Fitting a minibinder to single-stranded DNA-binding protein

This site on single-stranded DNA-binding protein poses a mixed chemical problem. It offers a strand whose backbone can hydrogen-bond, aromatic rings that prefer shelter from water, and charged side chains that are costly to bury without a partner. A 91-residue minibinder has to accommodate them together.

The target sequence is: MSGETQITIIGSLGSDPELRFTASGVPVANFDVASTPRTFDKQRNEWVDGEALWLHCTVWREFAQHVAESLSKGMRVIVQGNLKARSYQDRDGQKRTVHEVDVTEVGPSLRYATAAVTRSQSGQHSGQQQRPRQDPGVDPWAQQPSDQKPPF

The starting binder is: QYLSFQRGNFSAHVYRDKKGENKGLVVKRKNGEIVRSVKATLEVPVVAARIDLKKRVALFRLKNGVIVEIPFRMLKRVKDPKEVERLASPQ

Co-folded model of the target and the binder:
Amino acid sequence: MSGETQITIIGSLGSDPELRFTASGVPVANFDVASTPRTFDKQRNEWVDGEALWLHCTVWREFAQHVAESLSKGMRVIVQGNLKARSYQDRDGQKRTVHEVDVTEVGPSLRYATAAVTRSQSGQHSGQQQRPRQDPGVDPWAQQPSDQKPPF
Amino acid sequence: QYLSFQRGNFSAHVYRDKKGENKGLVVKRKNGEIVRSVKATLEVPVVAARIDLKKRVALFRLKNGVIVEIPFRMLKRVKDPKEVERLASPQ
């Protein structure tokens, strides 16, 4: 019908992403992003914080696993997705509105940080995986081709 | 209550809360030292687990027959093994 509102927002994670696997085995991750606008107060000659906008973000499928692996509470992120507002009545009969985002893209903001990016296994095609070591004394979860970096 | 599989001098264990809800996966050495973990909630209980070294994933069969894959790369090194062990304790 009418299209969803696509937004791009920059903010900070209010919590570590929560990774779940549904009954059908589909991965899903949830996290909250707080966007706090800052405005210049000319009379005080300083920047002041406005009210935070909280968005409940949802990521599905393999993307959810990448998010849960990569993002943590407090990280500044750039999120693109479809914004939805849901209204409901709380226990006191008051109408409440929740802002939700179905995420299409998310990444760490590099304005104040650096990042190292690791390519996902899903980008590899069959047959080129390294053979597991057969030495029983070697940690199978540690014998990845990454030189100095364990897989996790 | 615990589901585990062993490979060499290491074993991987699914840890659960009192209601049987899966809360994640830990990897231990034979001496019991926890070396890696991942936190994840599986909405359906796990009934079997194995590793697939060619695909480098942990495979979990859920009670409803569904198979879930958790890639090895999601198992992060543990800085405080005792904190994770207390969460995974059966008591």
């Amino acid at each position: 019908m009418s299209g969803e509102t696509q937004i791009t927002i920059i903010g900070s994670l209010g919590s570590d992403p929560e990774l779940r696997f549904t009954a059908s085995g589909v991965p899903v991750a949830n996290f909250d992003v707080a966007s706090t606008p800052r405005t210049f107060d000319k009379q005080r000659n300083e920047w002041v914080d406005g009210e935070a906008l909280w968005l409940h973000c949802t990521v599905w499928r393999e993307f959810a696993q990448h998010v849960a692996e990569s993002l943590s509470k407090g990280m500044r992120v750039i999120v693109q997705g479809n914004l939805k507002a849901r209204s409901y009545q709380d226990r006191d009969g008051q109408k409440r509105t929740v802002h939700e985002v179905d995420v299409t893209e998310v990444g760490p903001s590099l304005r104040y940080a650096t990042a190292a990016v690791t390519r996902s296994q899903s980008g590899q095609h069959s047959g080129q995986q390294q053979r597991p070591r057969q030495d029983p004394g070697v940690d199978p979860w540690a014998q990845q081709p990454s030189d100095q970096k364990p897989p996790f | 209550q615990y589901l585990s599989f062993q490979r060499g001098n290491f074993s991987a264990h699914v840890y659960r809360d009192k209601k049987g809800e899966n809360k994640g996966l830990v990897v231990k050495r034979k001496n019991g030292e926890i070396v890696r973990s991942v936190k994840a909630t599986l909405e359906v209980p796990v009934v079997a687990a194995r590793i697939d070294l060619k695909k480098r994933v942990a495979l979990f069969r859920l009670k409803n027959g569904v198979i879930v894959e958790i890639p090895f790369r999601m198992l992060k090194r543990v800085k405080d093994p005792k904190e994770v062990e207390r969460l995974a304790s059966p008591q």

All structures and binding outcomes here are model predictions, and experiments might disagree. Target residues are always labelled as such, and the rest belong to the binder.

At the start, the binder's fourth strand pairs with the backbone of target Leu19 and Phe21 through Thr41. Hydrophobic side chains gather around target Phe21 and Trp141, and a binder loop meets the target helix bearing Gln65 and Glu69. Each mutant is built on, and compared with, the best design so far.

Problem: Should I expect Val68→Gly + Lys76→Tyr to leave binding intact, or change it?

Solution: Change it, much for the worse, the model predicts. Val68, in strand seven, rests against target Phe21, while loop residue Lys76 hydrogen-bonds to the backbone of target Glu69. The mutant has no reliable pose. Glycine probably removes packing and loosens the strand, though the tyrosine may also hurt.

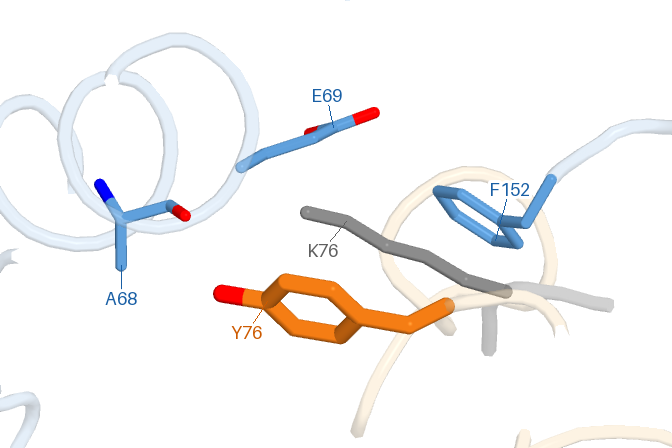
Lys76→Tyr is overlaid on the earlier pose near target Ala68, Glu69 and Phe152, with the old side chain gray, the new one orange and the target blue. Here and below, any dashes link polar atoms that lie close in one sampled model; the text counts only contacts that most of the models share.

Problem: Estimate whether Ala40→Leu + Ile70→Asn improves, impairs, or maintains binding.

Solution: Likely impairs, severely. Both original strand residues touch target Phe21, and Ala40 also meets target Leu19. The model cannot place this mutant with confidence. Leucine may crowd the paired strands, and polar asparagine may be a poor cover for the ring.

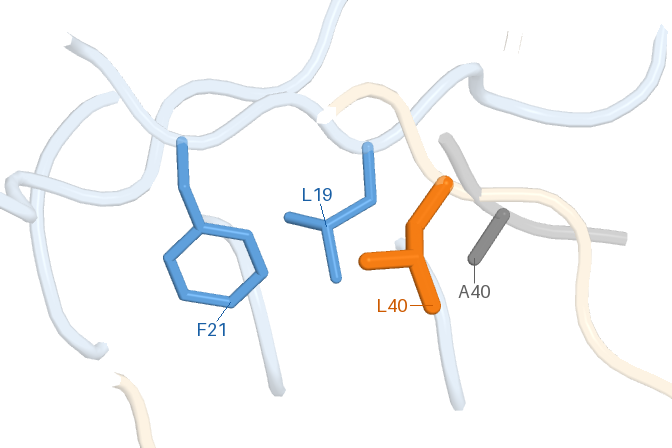
Ala40→Leu is shown with target Leu19 and Phe21.

Problem: If the binder carried Phe10→Lys + Asn64→Phe, would its binding get stronger?

Solution: No, it is predicted to weaken sharply. Phe10, in strand two, lies against target residues Val138 through Trp141, and loop residue Asn64 hydrogen-bonds to the backbone of target Ala23. No dependable complex emerges. Lysine brings charge to a packing position, and phenylalanine cannot make the amide's hydrogen bond, so either could be responsible.

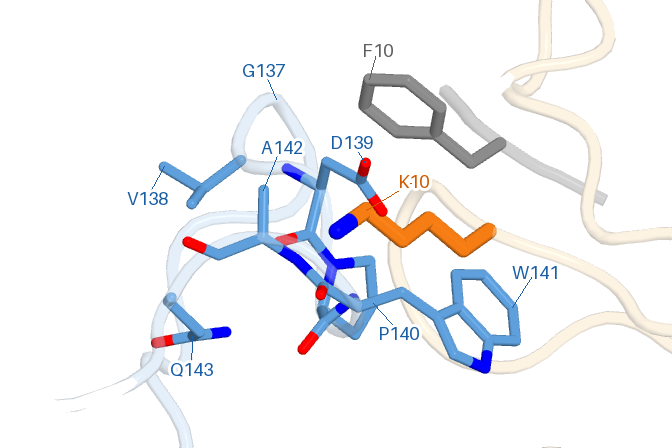
Phe10→Lys is overlaid on the earlier pose beside target Gly137 through Gln143.

Problem: Should I expect Arg56→Leu + Leu75→Ile to preserve binding, or change it?

Solution: Change it, with weaker binding predicted. Arg56, in strand six, hydrogen-bonds to the backbone of target Pro140, and loop residue Leu75 touches target Trp141. The new pose is uncertain, but a leucine side chain cannot donate that bond, and isoleucine's earlier branch may fit the ring differently.

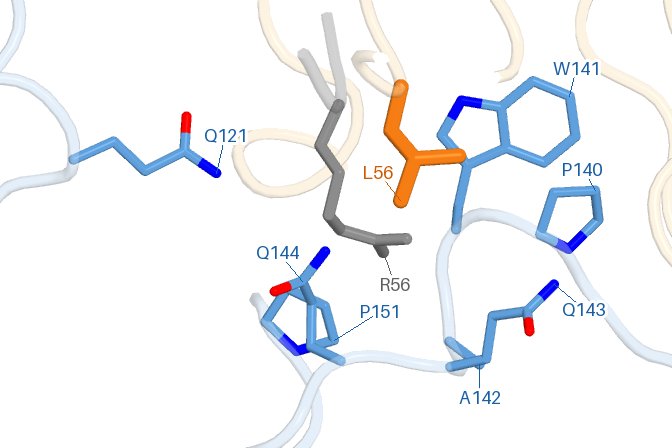
Arg56→Leu is overlaid on the earlier pose near target Pro140, Trp141 and Gln144.

Problem: Estimate whether Asn64→Phe + Met74→Phe improves, impairs, or maintains binding.

Solution: Likely impairs, by a wide margin. Asn64 again gives up the amide that bonds to target Ala23, while flexible Met74, in the loop against target Gln65, becomes a rigid ring. Without a trustworthy pose, the contacts cannot say which matters more.

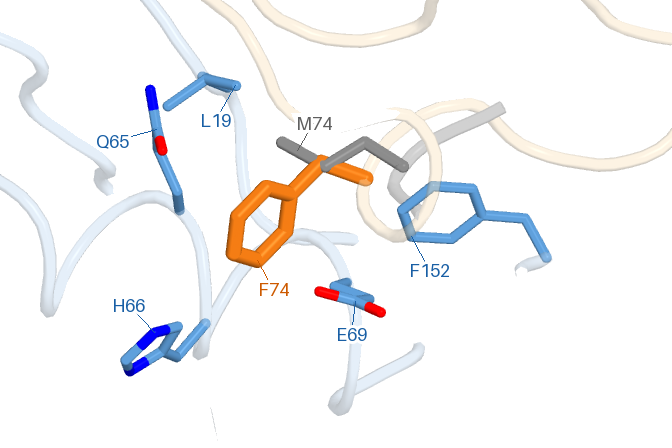
Met74→Phe is overlaid on the earlier pose near target Gln65, His66 and Glu69.

Problem: If the binder carried Leu42→Phe + Met74→Leu, would its binding get stronger?

Solution: Yes, it is predicted to get stronger. Phe42 keeps the fourth strand's contact with target Phe21, now ring against ring. Leu74 retains target Gln65 and also reaches target Glu69. Nearby, Lys76 gains a hydrogen bond to the backbone of target Leu71, although Ala40 loses touch with target Leu19. Better packing at either replacement could explain the gain. Both carry forward in the best design so far.

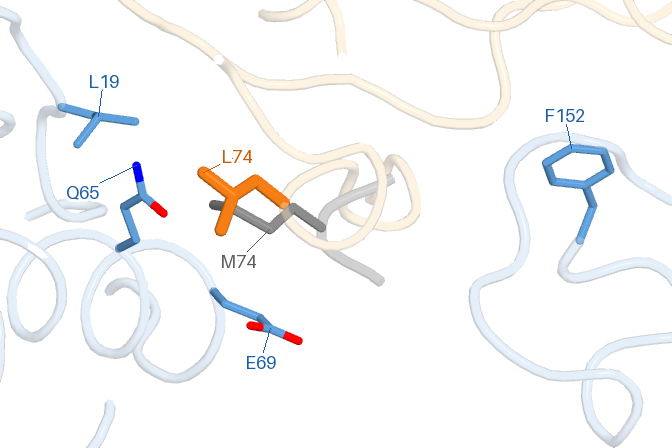
Met74→Leu is shown with target Leu19, Gln65, Glu69 and Phe152.

Problem: Should I expect Asn64→Tyr + Val66→Trp to leave binding intact, or change it?

Solution: Change it, for the worse, in the model. Tyr64 loses the hydrogen bond to target Ala23 and finds no lasting substitute. Trp66, in strand seven, touches target Ser24 just as valine does, so its bulk adds no new partner. This target loop may suit smaller, polar neighbours.

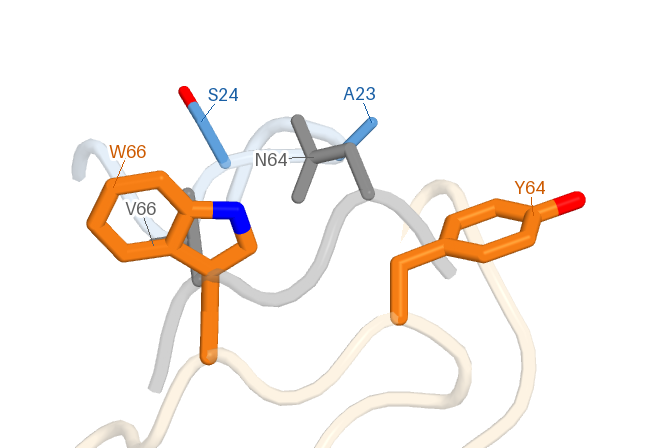
Asn64→Tyr + Val66→Trp is shown beside target Ala23 and Ser24.

Problem: Estimate whether Val27→Leu + Arg56→Lys improves, impairs, or maintains binding.

Solution: Likely impairs. Val27, in strand three, touches target Trp141, and Arg56 bonds to the backbone of target Pro140 and Ala142. Neither replacement holds a contact, and the pose shifts. Lysine keeps the charge but may lack the reach and multiple hydrogen-bonding directions of arginine.

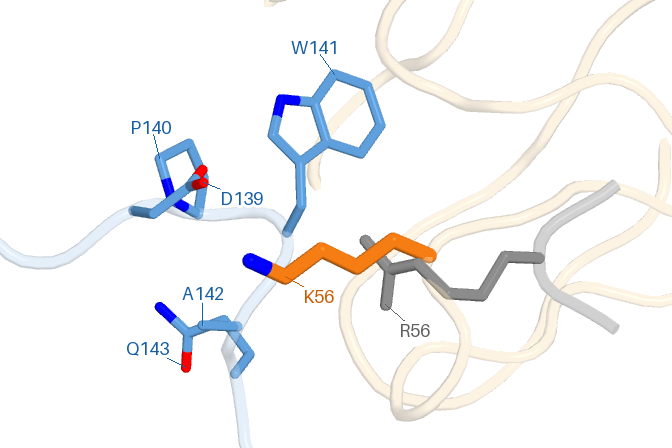
Arg56→Lys is shown with target Asp139 through Gln143.

Problem: If the binder carried Glu69→Arg + Ile70→Glu, would its binding get stronger?

Solution: No, it is expected to weaken instead. In strand seven, the binder's Glu69 only grazes the target, while Ile70 lies against target Phe21. The mutant adopts a different pose, with both new residues hydrogen-bonding to target Gln65. Those bonds apparently do not repay the lost hydrophobic contact.

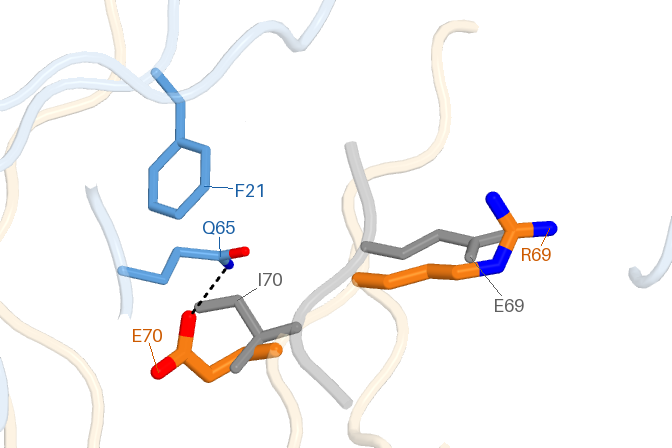
Glu69→Arg + Ile70→Glu is shown with target Phe21 and Gln65.

Problem: Should I expect Arg7→Glu + Arg77→Pro to leave binding intact, or change it?

Solution: Leave it about intact, by prediction. Arg7, in the first strand, merely brushes target Pro140, and Glu7 has no stable partner. Loop position 77 has none before or after. A few contacts with target Asp139 and Trp141 disappear elsewhere at little apparent cost. The pair is not carried forward.

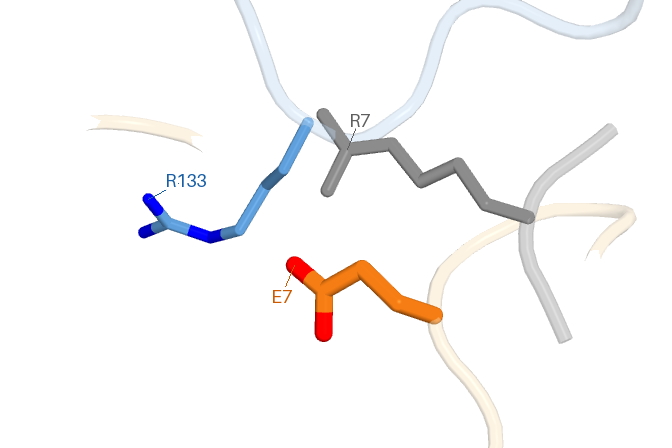
Arg7→Glu is shown near target Arg133.

Problem: Estimate whether Val14→Ala + Phe42→Pro improves, impairs, or maintains binding.

Solution: Likely impairs, greatly. Position 14, in strand two, makes no persistent target contact either way, but Pro42 keeps only a trace of the contact with target Phe21, and the pose shifts. Proline lacks a backbone NH and probably distorts the pairing strand. Ala14 could also weaken the fold.

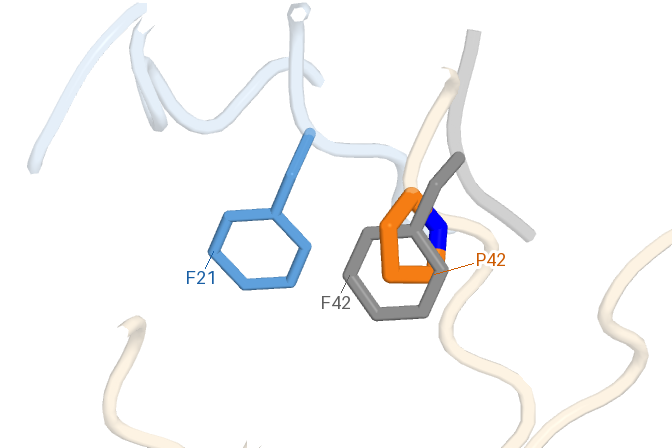
Phe42→Pro is shown beside target Phe21.

Problem: If the binder carried Arg36→Ile + Arg77→Leu, would its binding get stronger?

Solution: No, the model expects it to weaken. Arg36, in strand four, forms a salt bridge with target Asp139 that uncharged isoleucine cannot, and the pose shifts. Position 77 still has no stable partner, which makes Ile36 the likelier cause, though it is not tested alone.

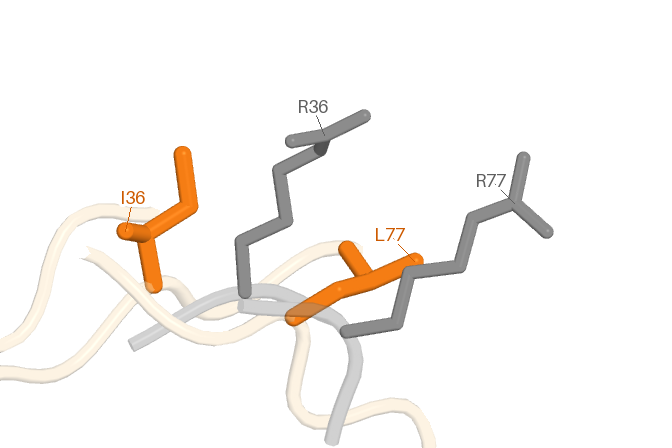
Arg36→Ile + Arg77→Leu is shown with no target residue close enough to draw.

Problem: Should I expect Gly8→Val + Arg36→Met to preserve binding, or change it?

Solution: Change it, with a predicted loss. Methionine is long like arginine but cannot pair with the charge of target Asp139, and the binder docks differently. Loop position 8 holds no target contact in either form, although valine might strain a turn that glycine allows.

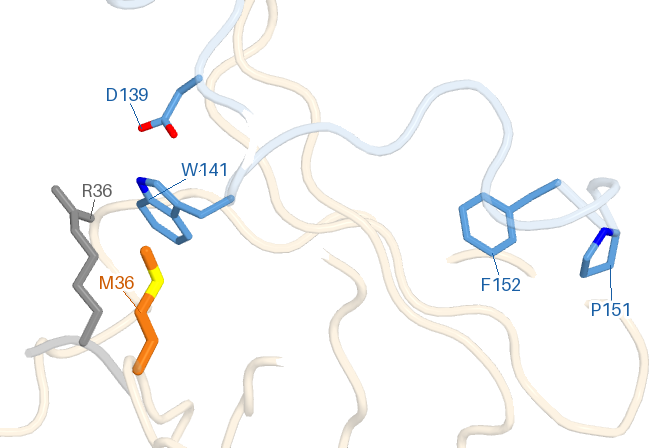
Arg36→Met is shown with target Asp139, Trp141, Pro151 and Phe152.

Problem: Estimate whether Arg36→Thr + Asn64→Tyr improves, impairs, or maintains binding.

Solution: Likely impairs, heavily. The mutant removes both the charge that pairs with target Asp139 and the amide that bonds to target Ala23. The losses may add up, but the modelled pose is too uncertain to show how.

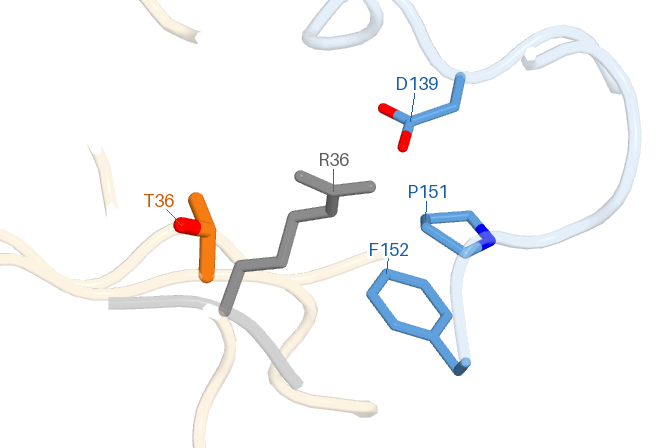
Arg36→Thr is overlaid on the earlier pose near target Asp139, Pro151 and Phe152.

Problem: If the binder carried Val27→Phe + Val66→Asn, would its binding get stronger?

Solution: Yes, it is predicted to get much stronger. Asn66 keeps valine's contact with target Ser24 and adds a hydrogen bond to the backbone of target Ala23. Phe27 gives up valine's contact with target Trp141. As the pose shifts, Lys23 gains a salt bridge with target Glu18, though Glu21 also approaches that like charge, and Arg36 loses its bridge to target Asp139. The new hydrogen bond plausibly helps, but Phe27 may contribute indirectly. Both carry forward in the best design so far.

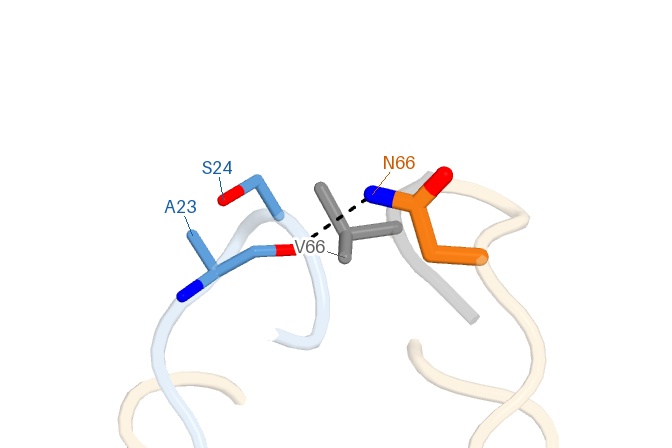
Val66→Asn is shown beside target Ala23 and Ser24.

Problem: Should I expect Phe5→Tyr + Ile67→Thr to leave binding intact, or change it?

Solution: Change it, with a large predicted loss. In the current pose, strand residues Phe5 and Ile67 rest on target Gln148 and Trp141, respectively. Tyr5 loses its contact, and Thr67 trades packing for a hydrogen bond to that tryptophan. The binder shifts, breaking salt bridges with target Glu18 and Arg20. One or both positions seem to prefer a nonpolar side chain.

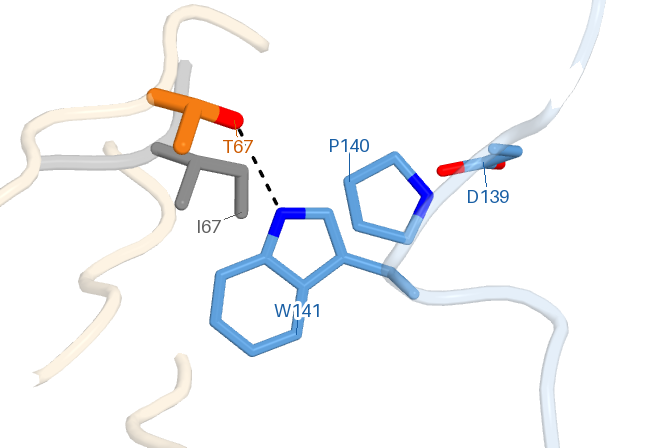
Ile67→Thr is shown with target Asp139, Pro140 and Trp141.

The best design overall carries Val27→Phe + Leu42→Phe + Val66→Asn + Met74→Leu. It has a confidently modelled interface and is predicted to bind far better than the start.

Its sequence is: QYLSFQRGNFSAHVYRDKKGENKGLVFKRKNGEIVRSVKATFEVPVVAARIDLKKRVALFRLKNGNIVEIPFRLLKRVKDPKEVERLASPQ

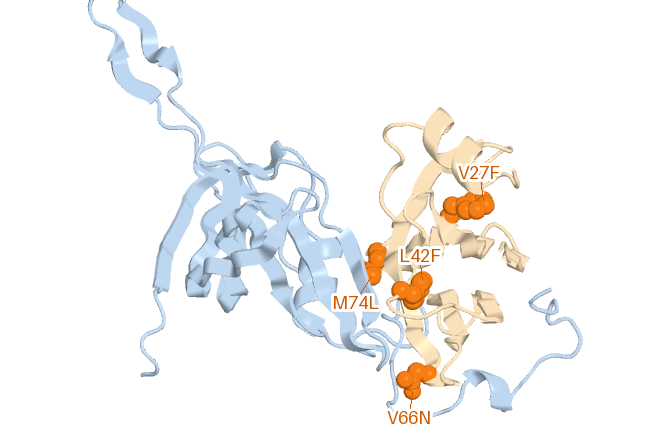
The whole final complex shows the target in pale blue and the binder in pale orange, with side chains that differ from the start as orange spheres.

What does this target want? The predictions favor backbone pairing through Thr41 and Glu43, with nonpolar side chains around target Phe21: small Ala40, aromatic Phe42, and branched Val68 and Ile70. They favor asparagines at 64 and 66 for the backbone of target Ala23. At the target helix, Leu74 supplies packing, flanked by positive Arg73 and Lys76.

The region around target Trp141 changes partners with the pose. Mutants replacing Arg36 or Arg56 fare worse in the earlier arrangement, yet the best design covers that ring with Ala48, Arg50, Arg61 and Ile67 and does without the Arg36 salt bridge.

Since replacements come in pairs, individual preferences remain inferences. Within that limit, the predictions argue against proline or glycine in the strands facing target Phe21, aromatic rings at 64, and trading hydrophobic packing at 67 or 70 for polar contacts.